# Shaping a minibinder interface against uS19c

The target is small ribosomal subunit protein uS19c.

Target sequence: MTRSLKKNPFVANHLLRKINKLNTKAEKNLIVTWSRASTIIPTMIGHTIAIHNGKEHLPIYITDRMVGHKLGEFAPTLNFRGHAKNDNKSRR

Starting binder: EDILEIMLESRMELYKVLKEKGDKKLLKIAKKQFKRLLELVGREKSEEARKEFEKRWNEFVKEVENQ

Here is the predicted structure of the unmutated complex.
């Protein structure tokens, strides 16, 4: 259906407020957040947001192509060290 | 799923911005993030994809440093 009732993107309030404030001042300060579930929206484009990946904050520059994706998609967790040594290949 | 491509472009823009600001500490972090992206590309796609991403990154960095 073209009218999706639950298509509101989640964006953490503190993140929204910081972005709006920086846009009003035309400043680009590093924004730190733990909100990996926040959806990237157009007002974020051009900012750098540091996103927690389970161990550290990774600075991510927000581009136009990222809009609609969640912040966590661009900060893979360090838990996943390249391959699953303890899982699919041996089961034990 | 173009997440890896989108990530590459994001890393490139970050590098450009940090180079203009002269932020050498964050530039080192950006380079480390790129190496991590290369590892992910090699495992999720292929060794050829990893080499292609690395080539595109190196060419981009050369252009930014020459401007």

All structures and outcomes here are computed predictions, not measurements, and real binding may differ.

## Helices 1 and 2 against the target

Introducing p.Ile29Glu and p.Gln33Val into the starting binder, our first incumbent, is predicted to lower binding. On binder helix 2, Glu29 still rests against target Pro59, while Val33 keeps glutamine's contact with target Leu58 and adds that proline. A carboxylate beside a nonpolar ring may be costly, though either substitution could be responsible. The incumbent stays.

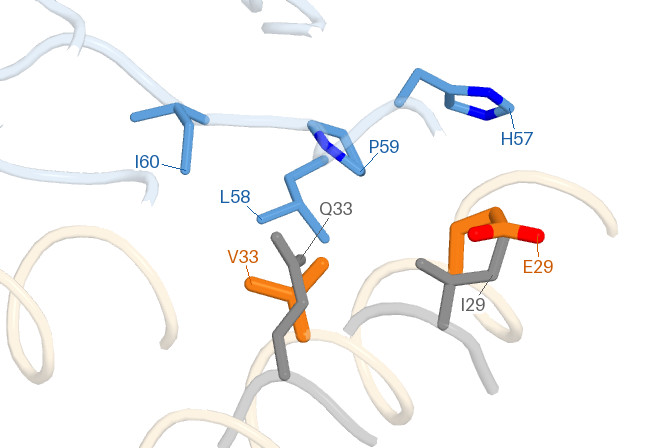
Substitutions p.Gln33Val and p.Ile29Glu near target Leu58 and Pro59, with old side chains gray, new ones orange and target residues blue. Here and below, any dashes link polar atoms that lie close in one sampled model; the text goes by what most predictions agree on, which may be fewer bonds.

Grafting p.Glu9Lys, p.Arg11Asn, p.Arg43Tyr and p.Glu44Lys onto the incumbent leaves its predicted grip about unchanged, so none is kept. Position 9 loses its salt bridge to target Arg65, positions 11 and 44 lose faint contacts, and binder Ser10 leaves target Met66. In possible compensation, Tyr43 meets target Phe80, and binder Lys32 and Arg36 pair with target Glu56.

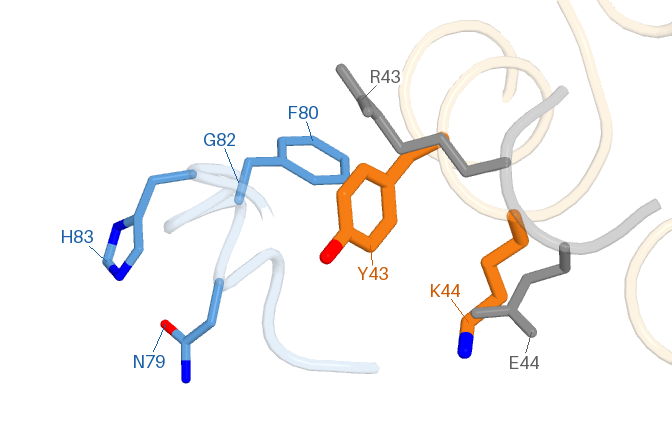
Substitutions p.Arg43Tyr and p.Glu44Lys with target Phe80 and Gly82.

Next, p.Ile6Phe with p.Arg11Trp: a worse predicted binder, which is dropped. On helix 1, Phe6 lies against target Arg65 and Phe74 as isoleucine does, while Trp11, like arginine, only grazes the target. Binder Gln33 gains a hydrogen bond to target Glu56. These contacts do not explain the decline.

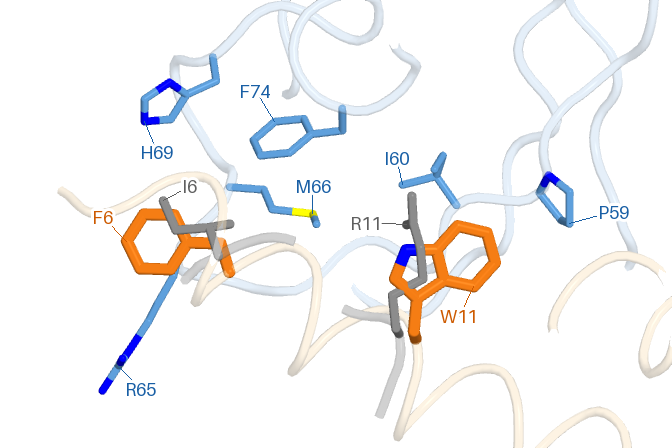
Substitutions p.Ile6Phe and p.Arg11Trp with target Ile60, Arg65 and Phe74.

## The middle of helix 1 and the neighboring helix

The thing to know about p.Glu9Leu with p.Ser10Thr is that the pair weakens the modelled interaction. Leu9 reduces the salt bridge with target Arg65 to a glancing touch, and binder Ile6 loses that arginine. Thr10 preserves serine's hydrogen bond to the backbone of target Tyr61 but loses target Met66. Threonine's extra methyl may fit awkwardly here. Neither is retained.

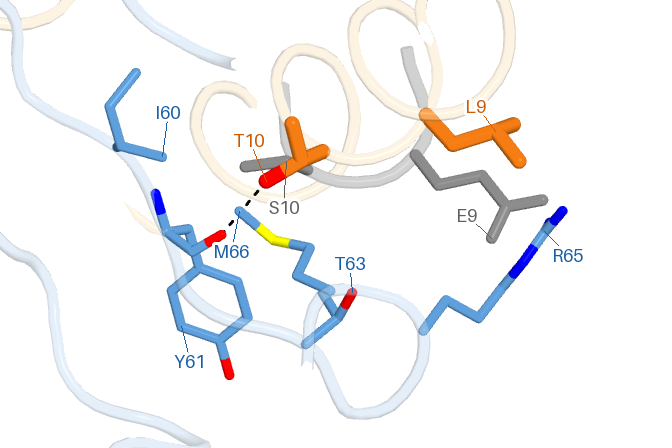
Substitutions p.Ser10Thr and p.Glu9Leu with target Tyr61, Arg65 and Met66.

Introducing p.Ile3Val, p.Glu5Val, p.Ser10His and p.Leu40Met is expected to lower binding sharply, and the mutant is discarded. It cannot be placed reliably on the target, so its contacts are unknown. In the incumbent, Ile3 covers target His69 and Phe74, Ser10 bonds to the target backbone, and Glu5 and Leu40 make little contact. A bulky ring replacing serine is a plausible but unproven cause.

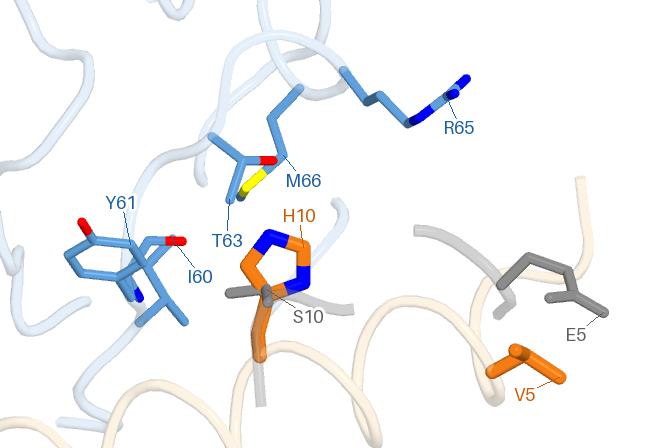
Substitutions p.Ser10His and p.Glu5Val with target Tyr61, Arg65 and Met66.

Grafting p.Glu9Arg and p.Gln33Met onto the incumbent leaves its computed grip much the same. Arg9 puts a positive charge beside its former salt-bridge partner, target Arg65, but binder Glu1 takes over the pairing, perhaps offsetting the repulsion. Flexible Met33 keeps target Leu58 and also reaches target Pro59. The incumbent stands.

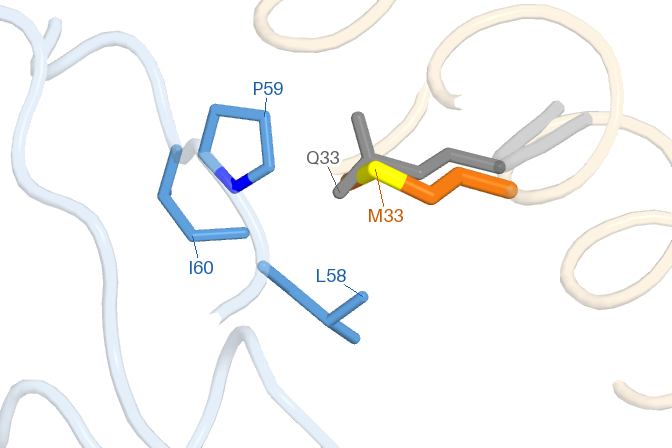
Substitution p.Gln33Met with target Leu58, Pro59 and Ile60.

Now p.Asp2Ala, p.Arg11Trp, p.Leu14Val and p.Glu44Ala: a far worse predicted binder, with no dependable bound arrangement. Of the replaced residues, only Leu14 makes substantial contact, against target Pro59. Shortening it could leave a hydrophobic gap, although Trp11 also appears in an earlier weakened mutant and may share the blame. All are dropped.

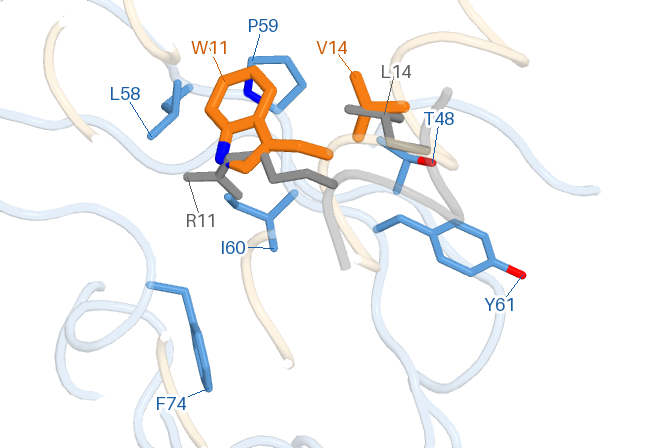
Substitutions p.Leu14Val and p.Arg11Trp with target Pro59, Ile60, Tyr61 and Phe74.

The thing to know about p.Arg36Val with p.Glu44Asp is that they leave the predicted interaction essentially alone. On helix 2, the shorter Val36 gives up arginine's contact with target Leu78, and Asp44 no longer brushes target Phe80. These contacts seem to contribute little. The incumbent is unchanged.

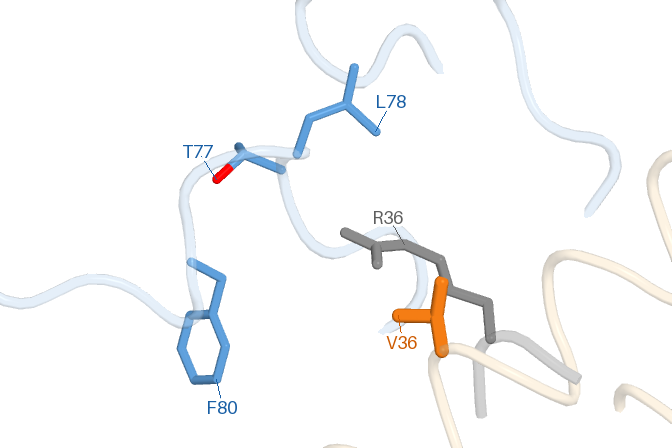
Substitution p.Arg36Val with target Thr77, Leu78 and Phe80.

## Around the target's Leu58 to Tyr61 strand

Introducing p.Glu9Ser, p.Ser10Glu, p.Val17Ile and p.Gln33Glu is predicted to lower binding, so none carries forward. Ser9 exchanges the salt bridge to target Arg65 for a hydrogen bond. Glu10 retains serine's contacts and adds target Ile60, while position 17 stays on target Tyr61. Glu33 still meets target Leu58 but brings negative charge near target Glu56. Repulsion there, or partial burial of Glu10, may outweigh the new salt bridges from binder Glu1 to target Arg65 and from binder Lys32 and Arg36 to target Glu56.

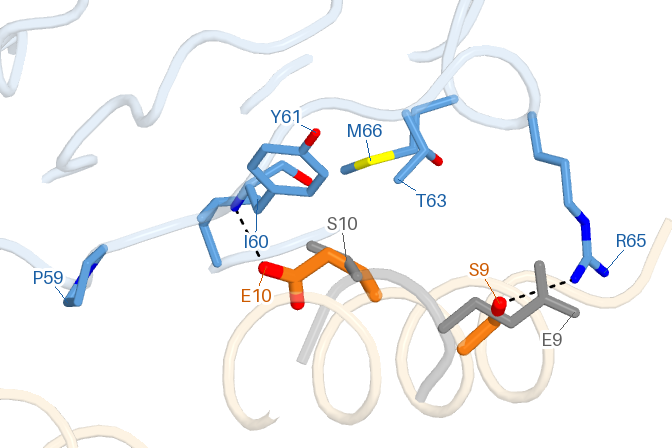
Substitutions p.Ser10Glu and p.Glu9Ser with target Ile60, Tyr61, Arg65 and Met66.

Grafting p.Asp2Ala and p.Gln33Tyr onto the incumbent loosens its modelled grip. Position 2, previously without a steady partner, now skims target Arg65. Tyr33 keeps target Leu58 and both leans on and hydrogen-bonds to target Glu56. The added contacts offer no clear reason for the loss, and the mutant is set aside.

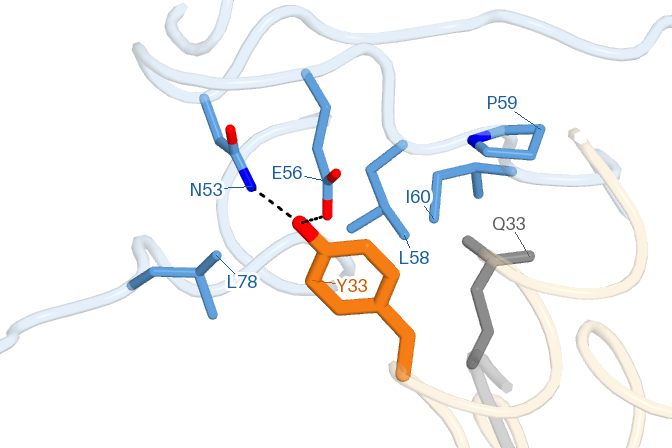
Substitution p.Gln33Tyr with target Glu56, Leu58 and Pro59.

Then p.Ile3Tyr with p.Glu13Gln: no appreciable change in predicted binding, and no change of incumbent. Tyr3 stays on target Phe74 and trades target His69 for a hydrogen bond to the backbone of target Glu73. Gln13 lies against target Tyr61 as glutamate does, suggesting that this contact needs no charge. Elsewhere, binder Met7 loses target Pro76 and binder Gln33 loses target Leu58, so gains and losses may cancel.

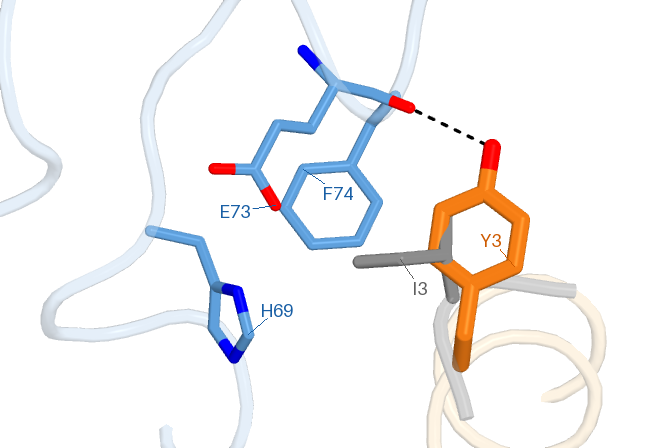
Substitution p.Ile3Tyr with target His69, Glu73 and Phe74.

The thing to know about p.Arg11Val with p.Gln33Leu is that they weaken the computed interaction. Val11 loses arginine's light touch on target Ile60 and Phe74, and position 33 shifts from target Leu58 to Pro59. Binder Met7 and Ser10 also lose target Pro76 and Met66, respectively. Helix 1 may sit less snugly, though each of those losses occurs separately in neutral mutants. The incumbent holds.

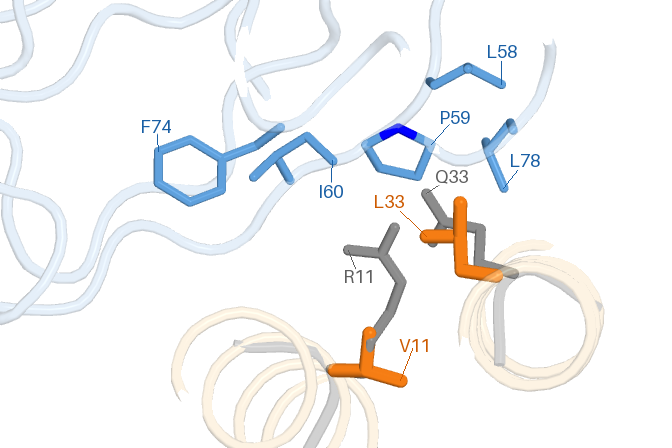
Substitutions p.Gln33Leu and p.Arg11Val with target Leu58, Pro59, Ile60 and Phe74.

Introducing p.Arg11Glu and p.Val17Ile is expected to leave binding roughly intact. Glu11 loses arginine's marginal contacts, Ile17 meets target Tyr61 just as valine does, and binder Ser10 parts from target Met66. Position 17 apparently has room for an extra carbon, but neither substitution is adopted.

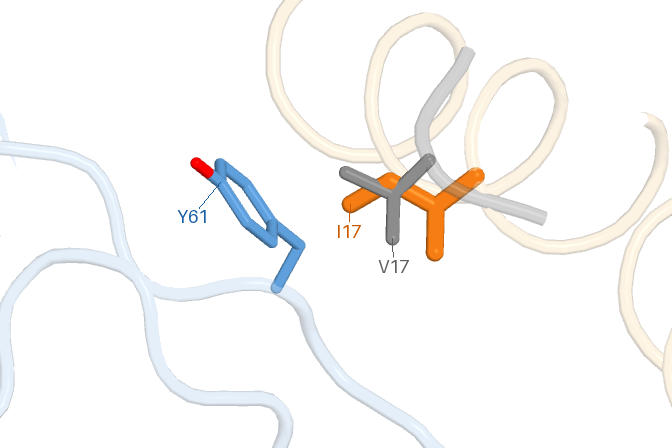
Substitution p.Val17Ile with target Tyr61.

## The target's Phe74 patch and the interface edges

Grafting p.Ile6Leu and p.Leu40Arg onto the incumbent improves its predicted grip, and this mutant becomes the incumbent. Leu6 keeps target Arg65 and Phe74 and adds target His69. Leucine branches farther from the backbone than isoleucine, which may fill this patch better and generally suits a helix. Arg40 just reaches target Pro76, where leucine has no steady contact. Either substitution could supply the gain.

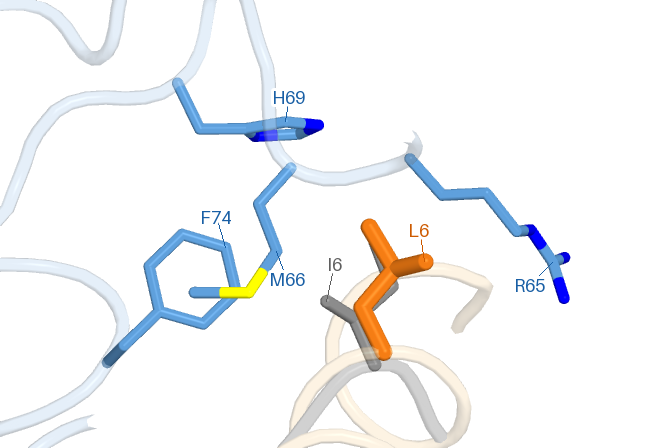
Substitution p.Ile6Leu with target Arg65, Met66, His69 and Phe74.

Next, p.Glu1Pro, p.Lys28Arg, p.Lys32Arg and p.Ala49Leu: a better predicted binder, and all carry forward. None of the old side chains contacts the target steadily. Now Pro1 nestles against target Arg65 and Arg32 forms a salt bridge with target Glu56, perhaps helped by arginine's broad charged tip. Arg28 and, on helix 3, Leu49 still lack target partners. The new contacts plausibly help, but their effects are not separated.

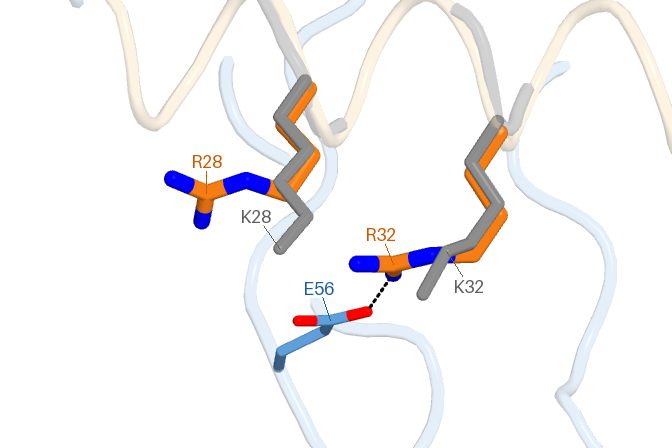
Substitutions p.Lys32Arg and p.Lys28Arg with target Glu56.

The thing to know about p.Arg11Leu with p.Lys55Arg is that they strengthen the modelled interaction, so both are kept. In the incumbent they modify, Arg11 hydrogen-bonds to the backbone of target Phe74. Leu11 has no steady target contact, and neither does position 55 before or after. The contacts cannot explain the gain; an effect on the binder's own helices is one possibility.

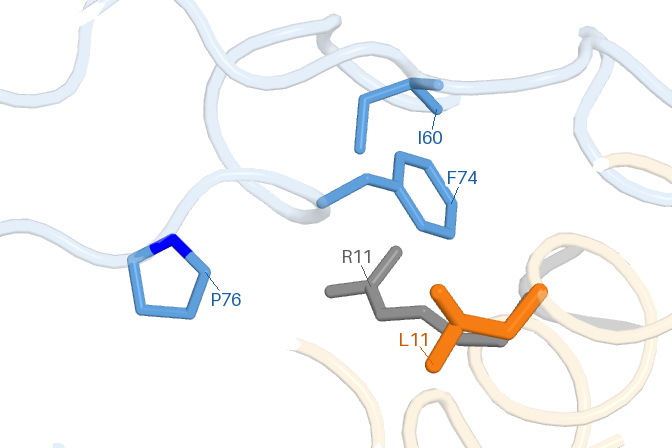
Substitution p.Arg11Leu with target Ile60, Phe74 and Pro76.

Introducing p.Ile3Asn, p.Val17Phe, p.Arg32Lys and p.Arg36Met is predicted to lower binding greatly. Polar Asn3 leaves target Phe74 and only grazes target His69 and Glu73. Position 17 moves from target Tyr61 to Thr48, and Lys32 loses the bridge to target Glu56. Met36 swaps faint contacts with target Glu56 and Leu78 for a place against target Phe80. Losing aromatic partners and a salt bridge together probably accounts for the fall. The incumbent remains.

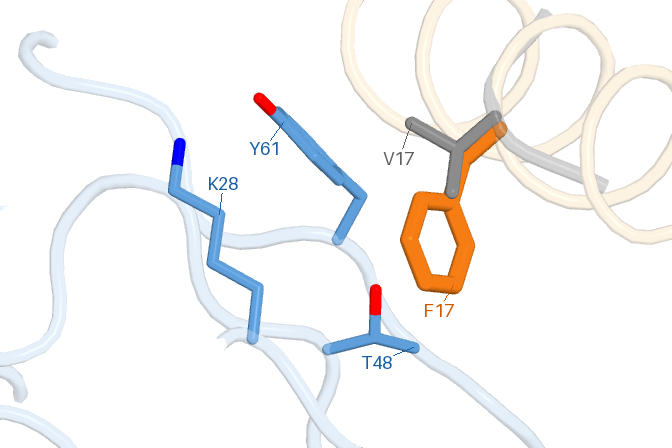
Substitution p.Val17Phe with target Lys28, Thr48 and Tyr61.

## The whole interface

The best design carries p.Glu1Pro, p.Ile6Leu, p.Arg11Leu, p.Lys28Arg, p.Lys32Arg, p.Leu40Arg, p.Ala49Leu and p.Lys55Arg. It is predicted to bind far better than the start, with a confidently modelled interface.

Final binder: PDILELMLESLMELYKVLKEKGDKKLLRIAKRQFKRLLERVGREKSEELRKEFERRWNEFVKEVENQ

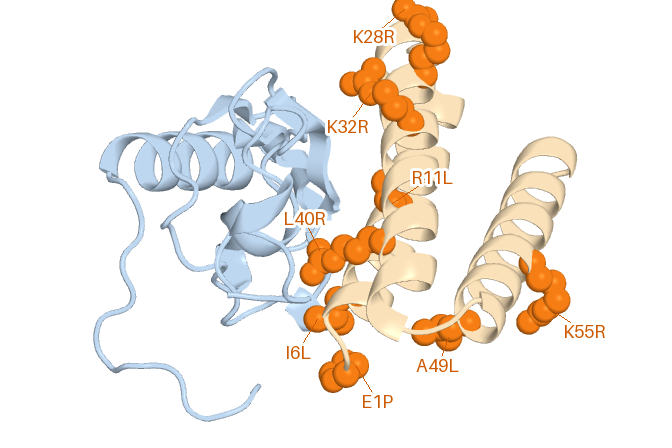
The final complex, with the target pale blue, the binder pale orange and side chains differing from the start as orange spheres.

The predictions favor a largely nonpolar face on binder helix 1. Ile3, Leu6 and Met7 gather around target Phe74, while Leu14 and Val17, joined by Ile29 from helix 2, cover target Pro59 and Tyr61. Between these groups, small Ser10 bonds to the target backbone; every mutant replacing it fares worse, though always alongside other substitutions.

At the edges, the favored design sets Pro1 and a seemingly replaceable Glu9 against target Arg65, and Arg32 opposite target Glu56. Binder Gln33 lies on target Leu58 and bonds to the backbone of target Pro59. Methionine appears tolerated at 33, whereas mutants with valine, leucine, glutamate or tyrosine there decline.

With the caution that every substitution comes in company, the predictions favor avoiding bulk at binder position 10, a shorter side chain at 14, asparagine at 3, acids at 29 and 33, and aromatic rings at 6, 11 and 17.